Nanobody variants against an Actinomycetes subtilisin inhibitor domain-containing protein

Target sequence: MSVRTTVVVATAAALTVLPMAPAGADEPGQGRLFLTVSGVQDTWIRGLQLACPGPGHHPHAGEACASLARAHGDPGALTGDRHLCTREYDPVTASADGTWHGRVVNWRKTFPNACALESATGRVFQF

Starting nanobody, numbered sequentially along the chain: QVQLVESGGGVVQPGRSLRLSCAASGFISSIRFVGWYRQAPGKQRELVASIFIIFDEINYADSVKGRFTISRDNSKNTMYLQMNSLKPEDTAVYYCATLSPEPGTDSFILHWGQGTQVTVSS

Computed backbone of the complex, before any changes:
Amino acid sequence: MSVRTTVVVATAAALTVLPMAPAGADEPGQGRLFLTVSGVQDTWIRGLQLACPGPGHHPHAGEACASLARAHGDPGALTGDRHLCTREYDPVTASADGTWHGRVVNWRKTFPNACALESATGRVFQF
Amino acid sequence: QVQLVESGGGVVQPGRSLRLSCAASGFISSIRFVGWYRQAPGKQRELVASIFIIFDEINYADSVKGRFTISRDNSKNTMYLQMNSLKPEDTAVYYCATLSPEPGTDSFILHWGQGTQVTVSS
Repeated sequence: MSVRTTVVVATAAALTVLPMAPAGADEPGQGRLFLTVSGVQDTWIRGLQLACPGPGHHPHAGEACASLARAHGDPGALTGDRHLCTREYDPVTASADGTWHGRVVNWRKTFPNACALESATGRVFQF
Repeated sequence: QVQLVESGGGVVQPGRSLRLSCAASGFISSIRFVGWYRQAPGKQRELVASIFIIFDEINYADSVKGRFTISRDNSKNTMYLQMNSLKPEDTAVYYCATLSPEPGTDSFILHWGQGTQVTVSS
């Protein structure tokens, strides 16, 4: 006599739906991110408001927005050109906060140097 | 157009305490970073303490950990640096800073106050 336990997989599907609740004020299809890059222990910092689509003043706005769209607004899923970098340890920290198509973005990561940041994220933090 | 005004500096003996204040006015609608920096004679400006507000991240220079505390009062747009167990090597001009827009761009850079002198000597 065998007893089958029913495996309910609905929890995974429900989790993917629940984060999509529209809590933000942004228009559908709009990304608005505040980007920062800083040196070790914040000895220097630059920031930029990025709007996708614009208008805006990001030096590489078109490429940055296209890269973020391919990554679905997740800076951790960005890809650069994977160029070789020196092993110099001069860490930089990049961050993004805001909204992407109604979803909240809060992301921050430290890279061993500026080249590693560019290799991993392309043009998004090149401002 | 942010305006930063530091206060609370002075001359004190080693082992004493001071509390620095930084009042922000003008364009302050979306402050994301606040920091205290210092510059001793003949040295480069260095971070003392900072807050990345969105990430609840507080950083301290190794030389001040356990002695200095950064804090802020959102209702007054004021940042503080409590400095305990002061040493002669803490002698410097102390600056508060925040990210502020560069005119005509979407770029933000550090904007500094005029600084307040802290002197620790016998």

All the structures and binding outcomes described here are computed predictions; none comes from a measurement.

1. The first variant is p.Phe52Glu, in the nanobody's CDR2, where Phe52 rests against target Asp42, Ile45 and Arg108. Predicted affinity is lower, so the starting design remains the template. Glu52 forms a salt bridge with Arg108 but lies near the negative Asp42, and hydrogen bonds from binder Ser50 to target Asp42 and binder Asp106 to target Gln49 disappear. In this setting, repulsion and lost packing probably outweigh the new bridge.

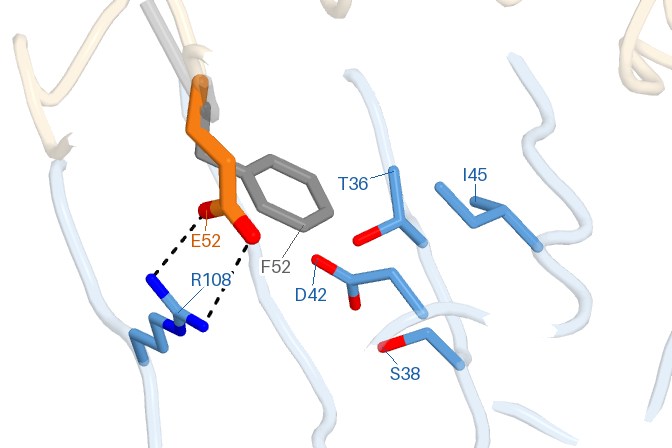
p.Phe52Glu, with the old side chain in gray, the new one in orange and target residues, including Asp42, Ile45 and Arg108, in blue. Here and below, any dashes link polar atoms that lie close in one sampled model; the description keeps to bonds found in a majority of the models.

2. In p.Glu57Val/p.Asn59Tyr, the outgoing glutamate pairs with target Arg108, and the asparagine grazes target Asp42. The variant comes out far behind in the prediction. Val57 meets target Asn106, Tyr59 finds no lasting partner, and contacts with target Gln41 and Asp42 are lost elsewhere. The missing salt bridge may contribute, but the two substitutions cannot be judged separately.

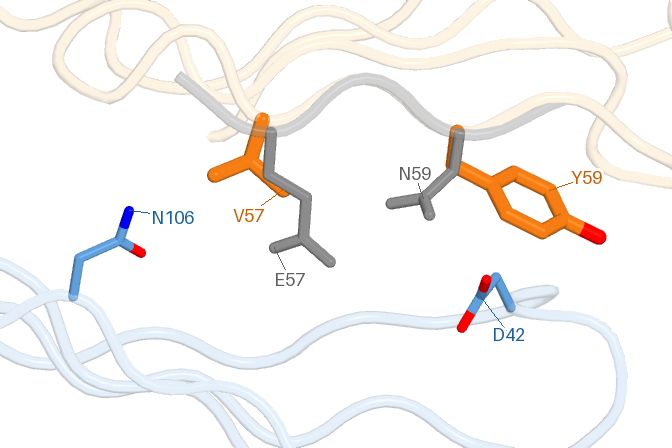
p.Glu57Val/p.Asn59Tyr near target Asp42 and Asn106, with the old binder overlaid on the new pose.

3. CDR1's Arg32, which lies against target Phe34 and forms a salt bridge with target Asp97, changes in p.Arg32Phe. Predicted affinity is much lower. The nanobody cannot be placed reliably, so its new contacts are unknown. An aromatic ring presumably cannot supply the polar interactions of arginine's tip.

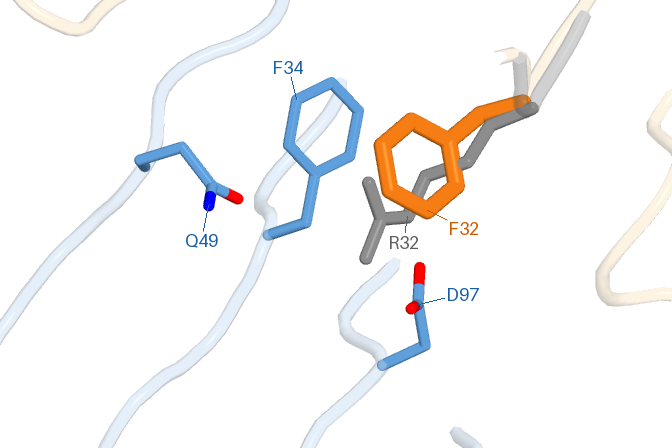
p.Arg32Phe overlaid on the template's pose, with target Phe34, Gln49 and Asp97.

4. With p.Arg32Met, a flexible, uncharged chain replaces the same arginine beside target Phe34 and Asp97. This variant falls well behind in the prediction, with no dependable binding arrangement. Methionine keeps much of arginine's reach, which suggests that the charged, hydrogen-bonding end is what matters.

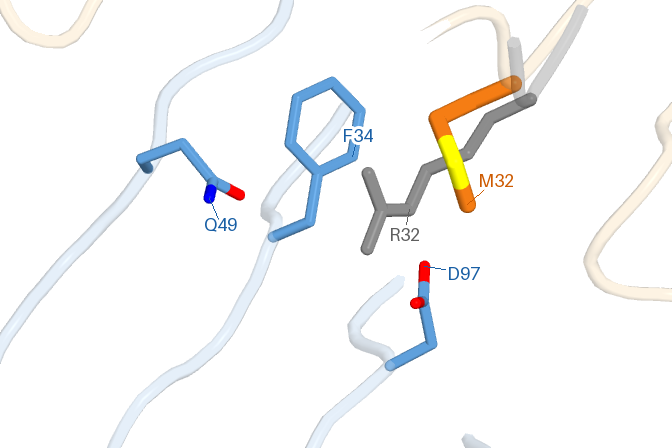
p.Arg32Met superimposed on the template's pose, beside target Phe34, Gln49 and Asp97.

5. The variant p.Phe33Ala/p.Phe55Gly/p.Pro101Arg alters all three CDRs. Phe33 contacts target Asp42 and Ile45, Phe55 covers target Ser95, Asn106, Trp107 and Arg108, and Pro101 has no regular partner. Predicted affinity is far lower, and the complex is too uncertain to read. Removing two rings plausibly costs packing, though no single substitution can be blamed.

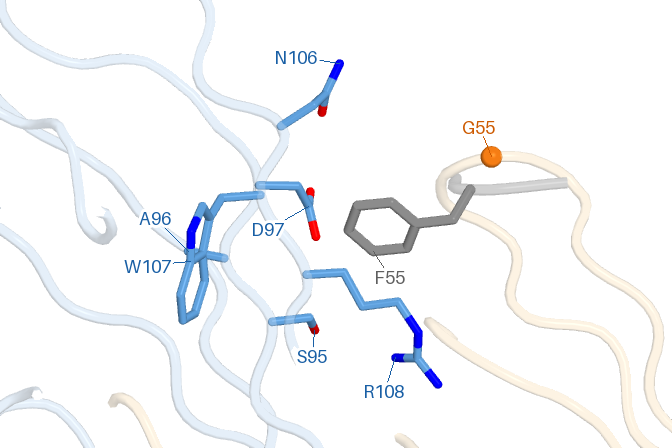
p.Phe55Gly overlaid on the template's pose, with target residues including Ser95, Asn106, Trp107 and Arg108.

6. In CDR3, p.Ser107Leu enlarges a serine that lightly touches target Gly47 and Leu48. Predicted affinity is higher, and this variant becomes the template. Leu107 brushes the same residues and target Phe127, while binder Asp106 loses its backbone hydrogen bond to target Gln49. Leucine may suit these nonpolar neighbors, although such light contacts explain little.

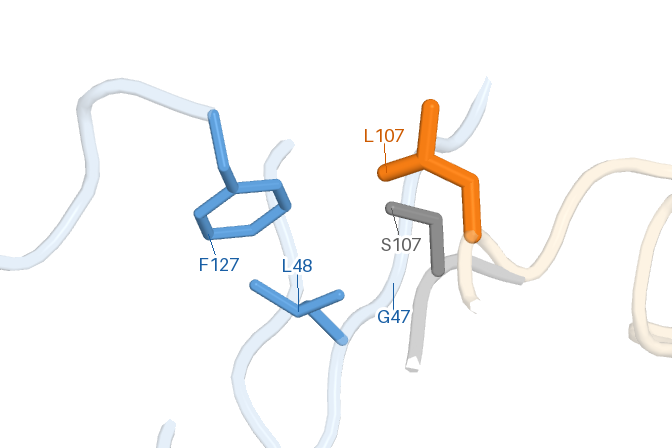
p.Ser107Leu beside target Gly47, Leu48 and Phe127.

7. The substitution p.Ile54Leu moves the branch point of a CDR2 side chain that leans on target Asp97. Predicted affinity is essentially unchanged, and the template keeps Ile54. Leu54 still touches Asp97, and binder Arg32 gains packing there. The two isomers appear to serve about equally well.

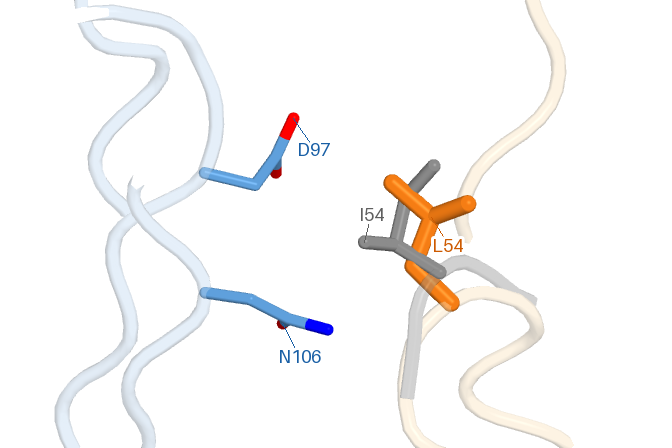
p.Ile54Leu with target Asp97 and Asn106.

8. Leu99 of CDR3 sits against target Phe34 and Ile45, and p.Leu99Glu makes it acidic. The prediction puts this variant far behind the template and yields no trustworthy pose. A likely cause is the cost of stripping water from a carboxylate beside two hydrophobic side chains that offer it no polar partner.

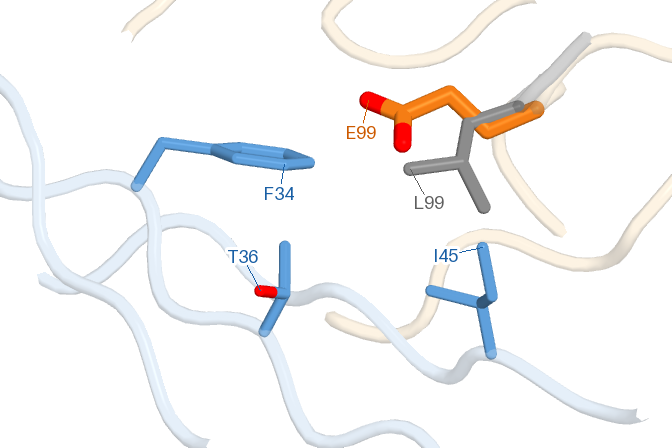
p.Leu99Glu placed on the template's pose, with target Phe34, Thr36 and Ile45.

9. Next, p.Ile54Lys/p.Leu99His replaces both the isoleucine on target Asp97 and the leucine on target Phe34 and Ile45. Predicted affinity is much lower. No reliable complex emerges, so a salt bridge from Lys54 cannot be assumed. Histidine's polar ring may fit the hydrophobic patch poorly, but the lysine could also contribute.

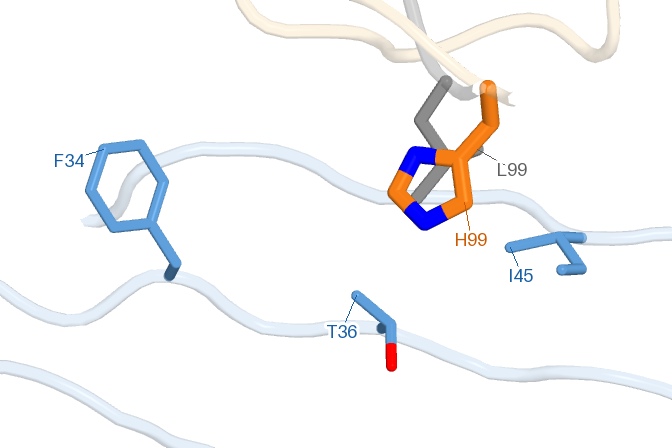
p.Leu99His near target Phe34, Thr36 and Ile45.

10. Two CDR2 rings are exchanged in p.Phe52Glu/p.Phe55Ile: Phe52, on target Asp42, Ile45 and Arg108, and Phe55, on target Ser95 and Asn106 through Arg108. The variant comes out ahead in the prediction and becomes the template. Glu52 pairs with Arg108, now without the close approach to Asp42, while Ile55 skims target Asp97 and Asn106. Binder Tyr37, Leu47 and Leu110 gain contacts with target Thr43, Gln41 and Trp44, respectively. Binder Arg32 loses its salt bridge, Ile54 its packing on Asp97, and Phe33 its packing on Asp42. Since p.Phe52Glu alone falls behind in variant 1, context seems to matter: a smaller residue 55 may let the nanobody settle differently, though Leu107 is also present now.

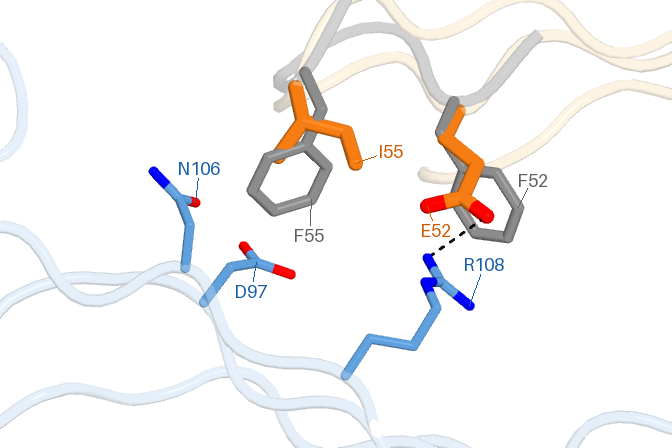
p.Phe52Glu/p.Phe55Ile near target Asp97, Asn106 and Arg108, with the old binder overlaid on the new pose.

11. In p.Leu99Asn, a neutral amide replaces the leucine contacting target Phe34 and Ile45. Predicted affinity is far lower, and the nanobody's placement is uncertain. Asparagine is close to leucine in shape, so this result and variant 8 together suggest that the patch disfavors polarity even without a charge.

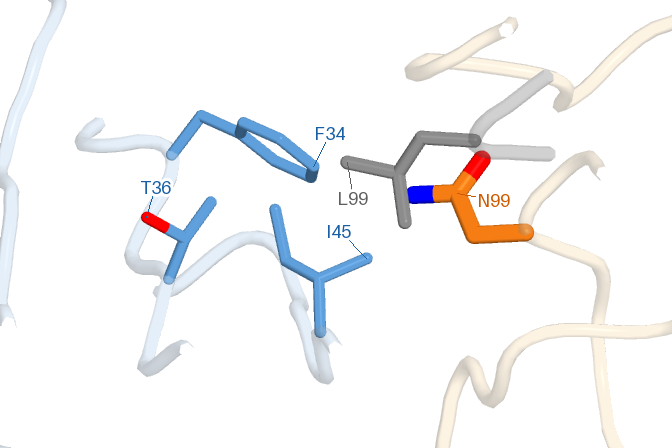
p.Leu99Asn with target Phe34, Thr36 and Ile45.

12. The variant p.Ile54Pro/p.Leu99Phe/p.Phe108Met changes Ile54, currently without a stable contact, Leu99, on target Phe34 and Ile45, and Phe108, on target Phe34 and Gly47. It comes out far behind in the prediction. Phe99 additionally reaches target Thr36 and Arg46, and Met108 retains both partners and the backbone hydrogen bond to Gly47. However, the nanobody shifts, and its Phe33, Tyr37 and Leu47 lose contacts with target Ile45, Thr43 and Gln41. The bulkier Phe99 might force that shift, but proline's rigidity or the loss of ring 108 could also matter.

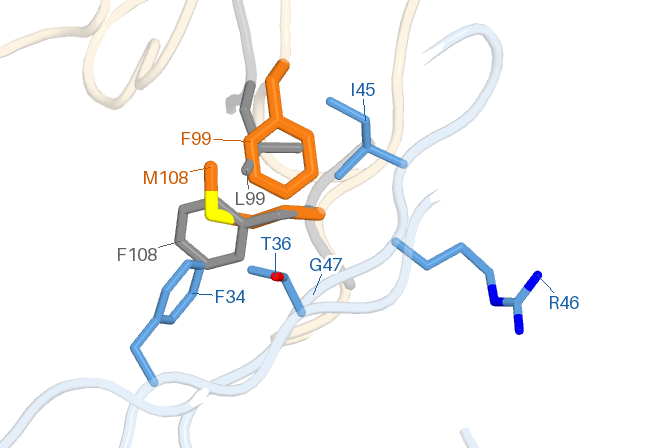
p.Leu99Phe/p.Phe108Met among target Phe34, Thr36, Ile45, Arg46 and Gly47.

13. In p.Ile55Thr/p.Glu57Arg/p.Ser100Ala, the old Ile55 just reaches target Asp97 and Asn106, while Glu57 and Ser100 have no consistent partner in this template. Predicted affinity is higher, and all three substitutions are carried forward. Thr55 rests on Asp97, Arg57 lies against target Arg108 despite their shared positive charge, and binder Ile54 now meets target Phe34. Added packing may outweigh the repulsion, but no substitution can be credited individually.

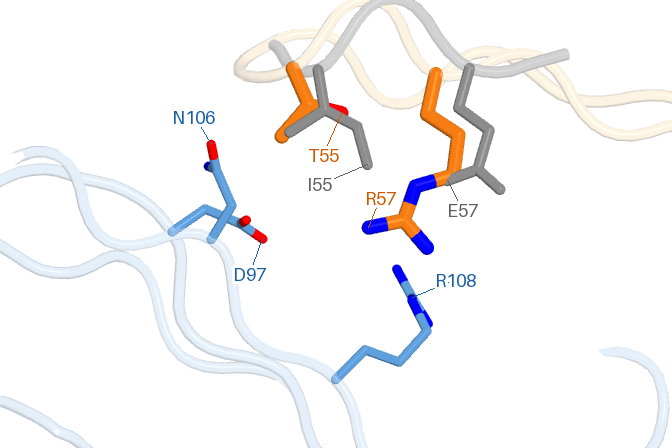
p.Ile55Thr/p.Glu57Arg beside target Asp97, Asn106 and Arg108.

14. The substitutions p.Glu52Asp/p.Ile54His/p.Leu110Tyr affect Glu52, bridged to target Arg108 and close to target Asp97, Ile54, on target Phe34, and Leu110, on target Trp44 and Ile45. The prediction leaves this variant well behind. Asp52 has no lasting contact, His54 only grazes Asp97, and Tyr110 keeps leucine's partners. Binder Arg32 regains its salt bridge, while binder Leu47 loses its hydrogen bond to target Gln41. Aspartate may be too short to reach Arg108, although its effect is not isolated.

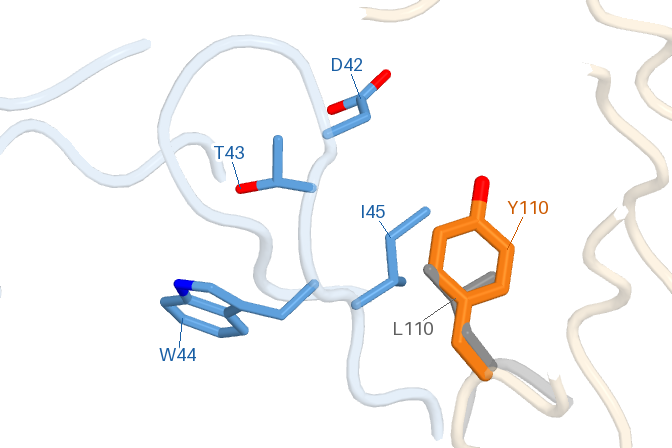
p.Leu110Tyr with target Asp42, Thr43, Trp44 and Ile45.

15. With p.Leu107Ser, the starting serine replaces a leucine that now lies against target Arg46. Predicted affinity is lower, so Leu107 stays. Ser107 makes only a glancing contact with target Gly47. This agrees with variant 6 and suggests that the larger side chain covers useful surface.

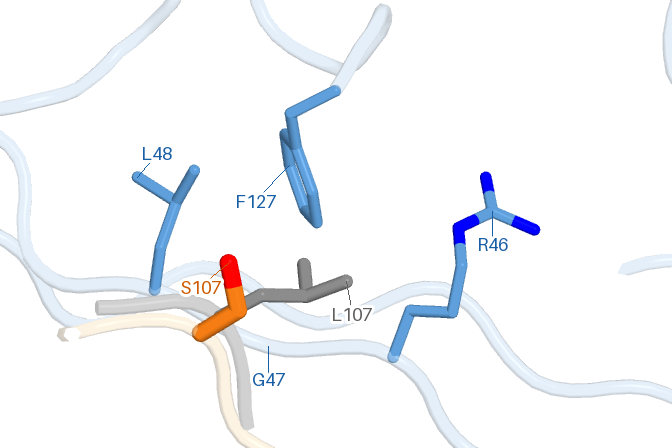
p.Leu107Ser near target Arg46, Gly47, Leu48 and Phe127.

16. The substitution p.Phe33Tyr adds a hydroxyl to the CDR1 ring that touches target Ile45. The variant comes out about level in the prediction, and the template retains Phe33. Tyr33 keeps the same contact, so the ring probably does the work.

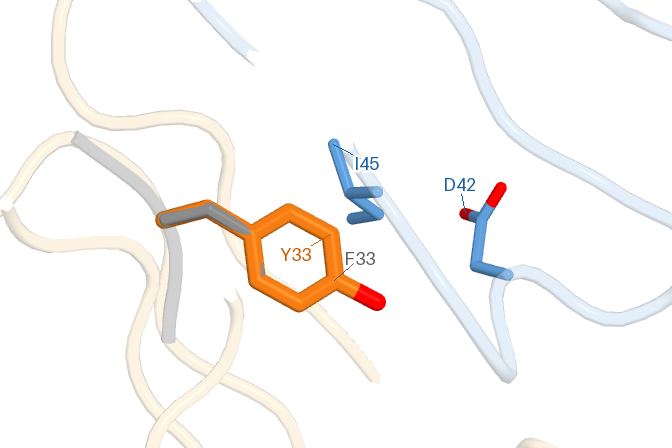
p.Phe33Tyr beside target Asp42 and Ile45.

The best design overall is variant 13, which differs from the start by p.Phe52Glu/p.Phe55Thr/p.Glu57Arg/p.Ser100Ala/p.Ser107Leu. Its predicted affinity is far higher than the start's, and its interface is modelled with confidence.

Its sequence: QVQLVESGGGVVQPGRSLRLSCAASGFISSIRFVGWYRQAPGKQRELVASIEIITDRINYADSVKGRFTISRDNSKNTMYLQMNSLKPEDTAVYYCATLAPEPGTDLFILHWGQGTQVTVSS

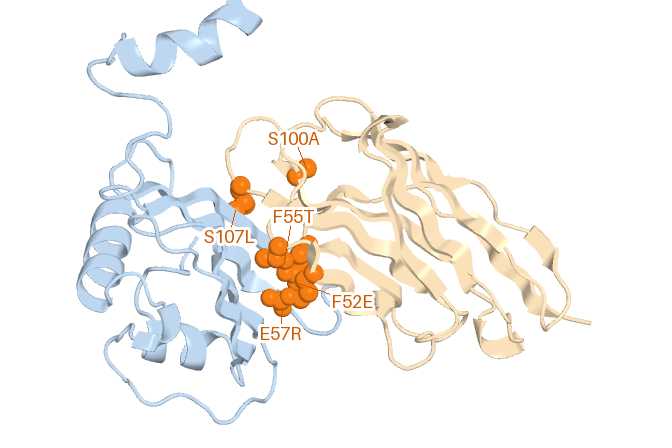
The final complex, with the target in pale blue, the nanobody in pale orange and side chains that differ from the start as orange spheres.

The predictions favor a binder that covers target Phe34, Trp44 and Ile45 with hydrophobic side chains, here Phe33, Ile54, Leu99, Phe108 and Leu110. Leucine is preferred at binder position 99 and outperforms serine at 107, while either phenylalanine or tyrosine serves at 33. Hydrogen bonds surround this patch, joining binder Tyr37, Leu47, Asp106 and Phe108 to target Asp42, Gln41, His57 and Gly47, respectively.

At binder position 32 they favor arginine, which in the final complex rests on target Phe34 and hydrogen-bonds to target Gln49. Facing target Asp97 and Arg108, they favor Glu52, Thr55 and Arg57 as a combination. They argue against polar residues at 99, nonpolar replacements for Arg32, and introducing Glu52 alone into the starting design. Extra contacts at one position are no assurance of higher predicted affinity when contacts elsewhere are lost.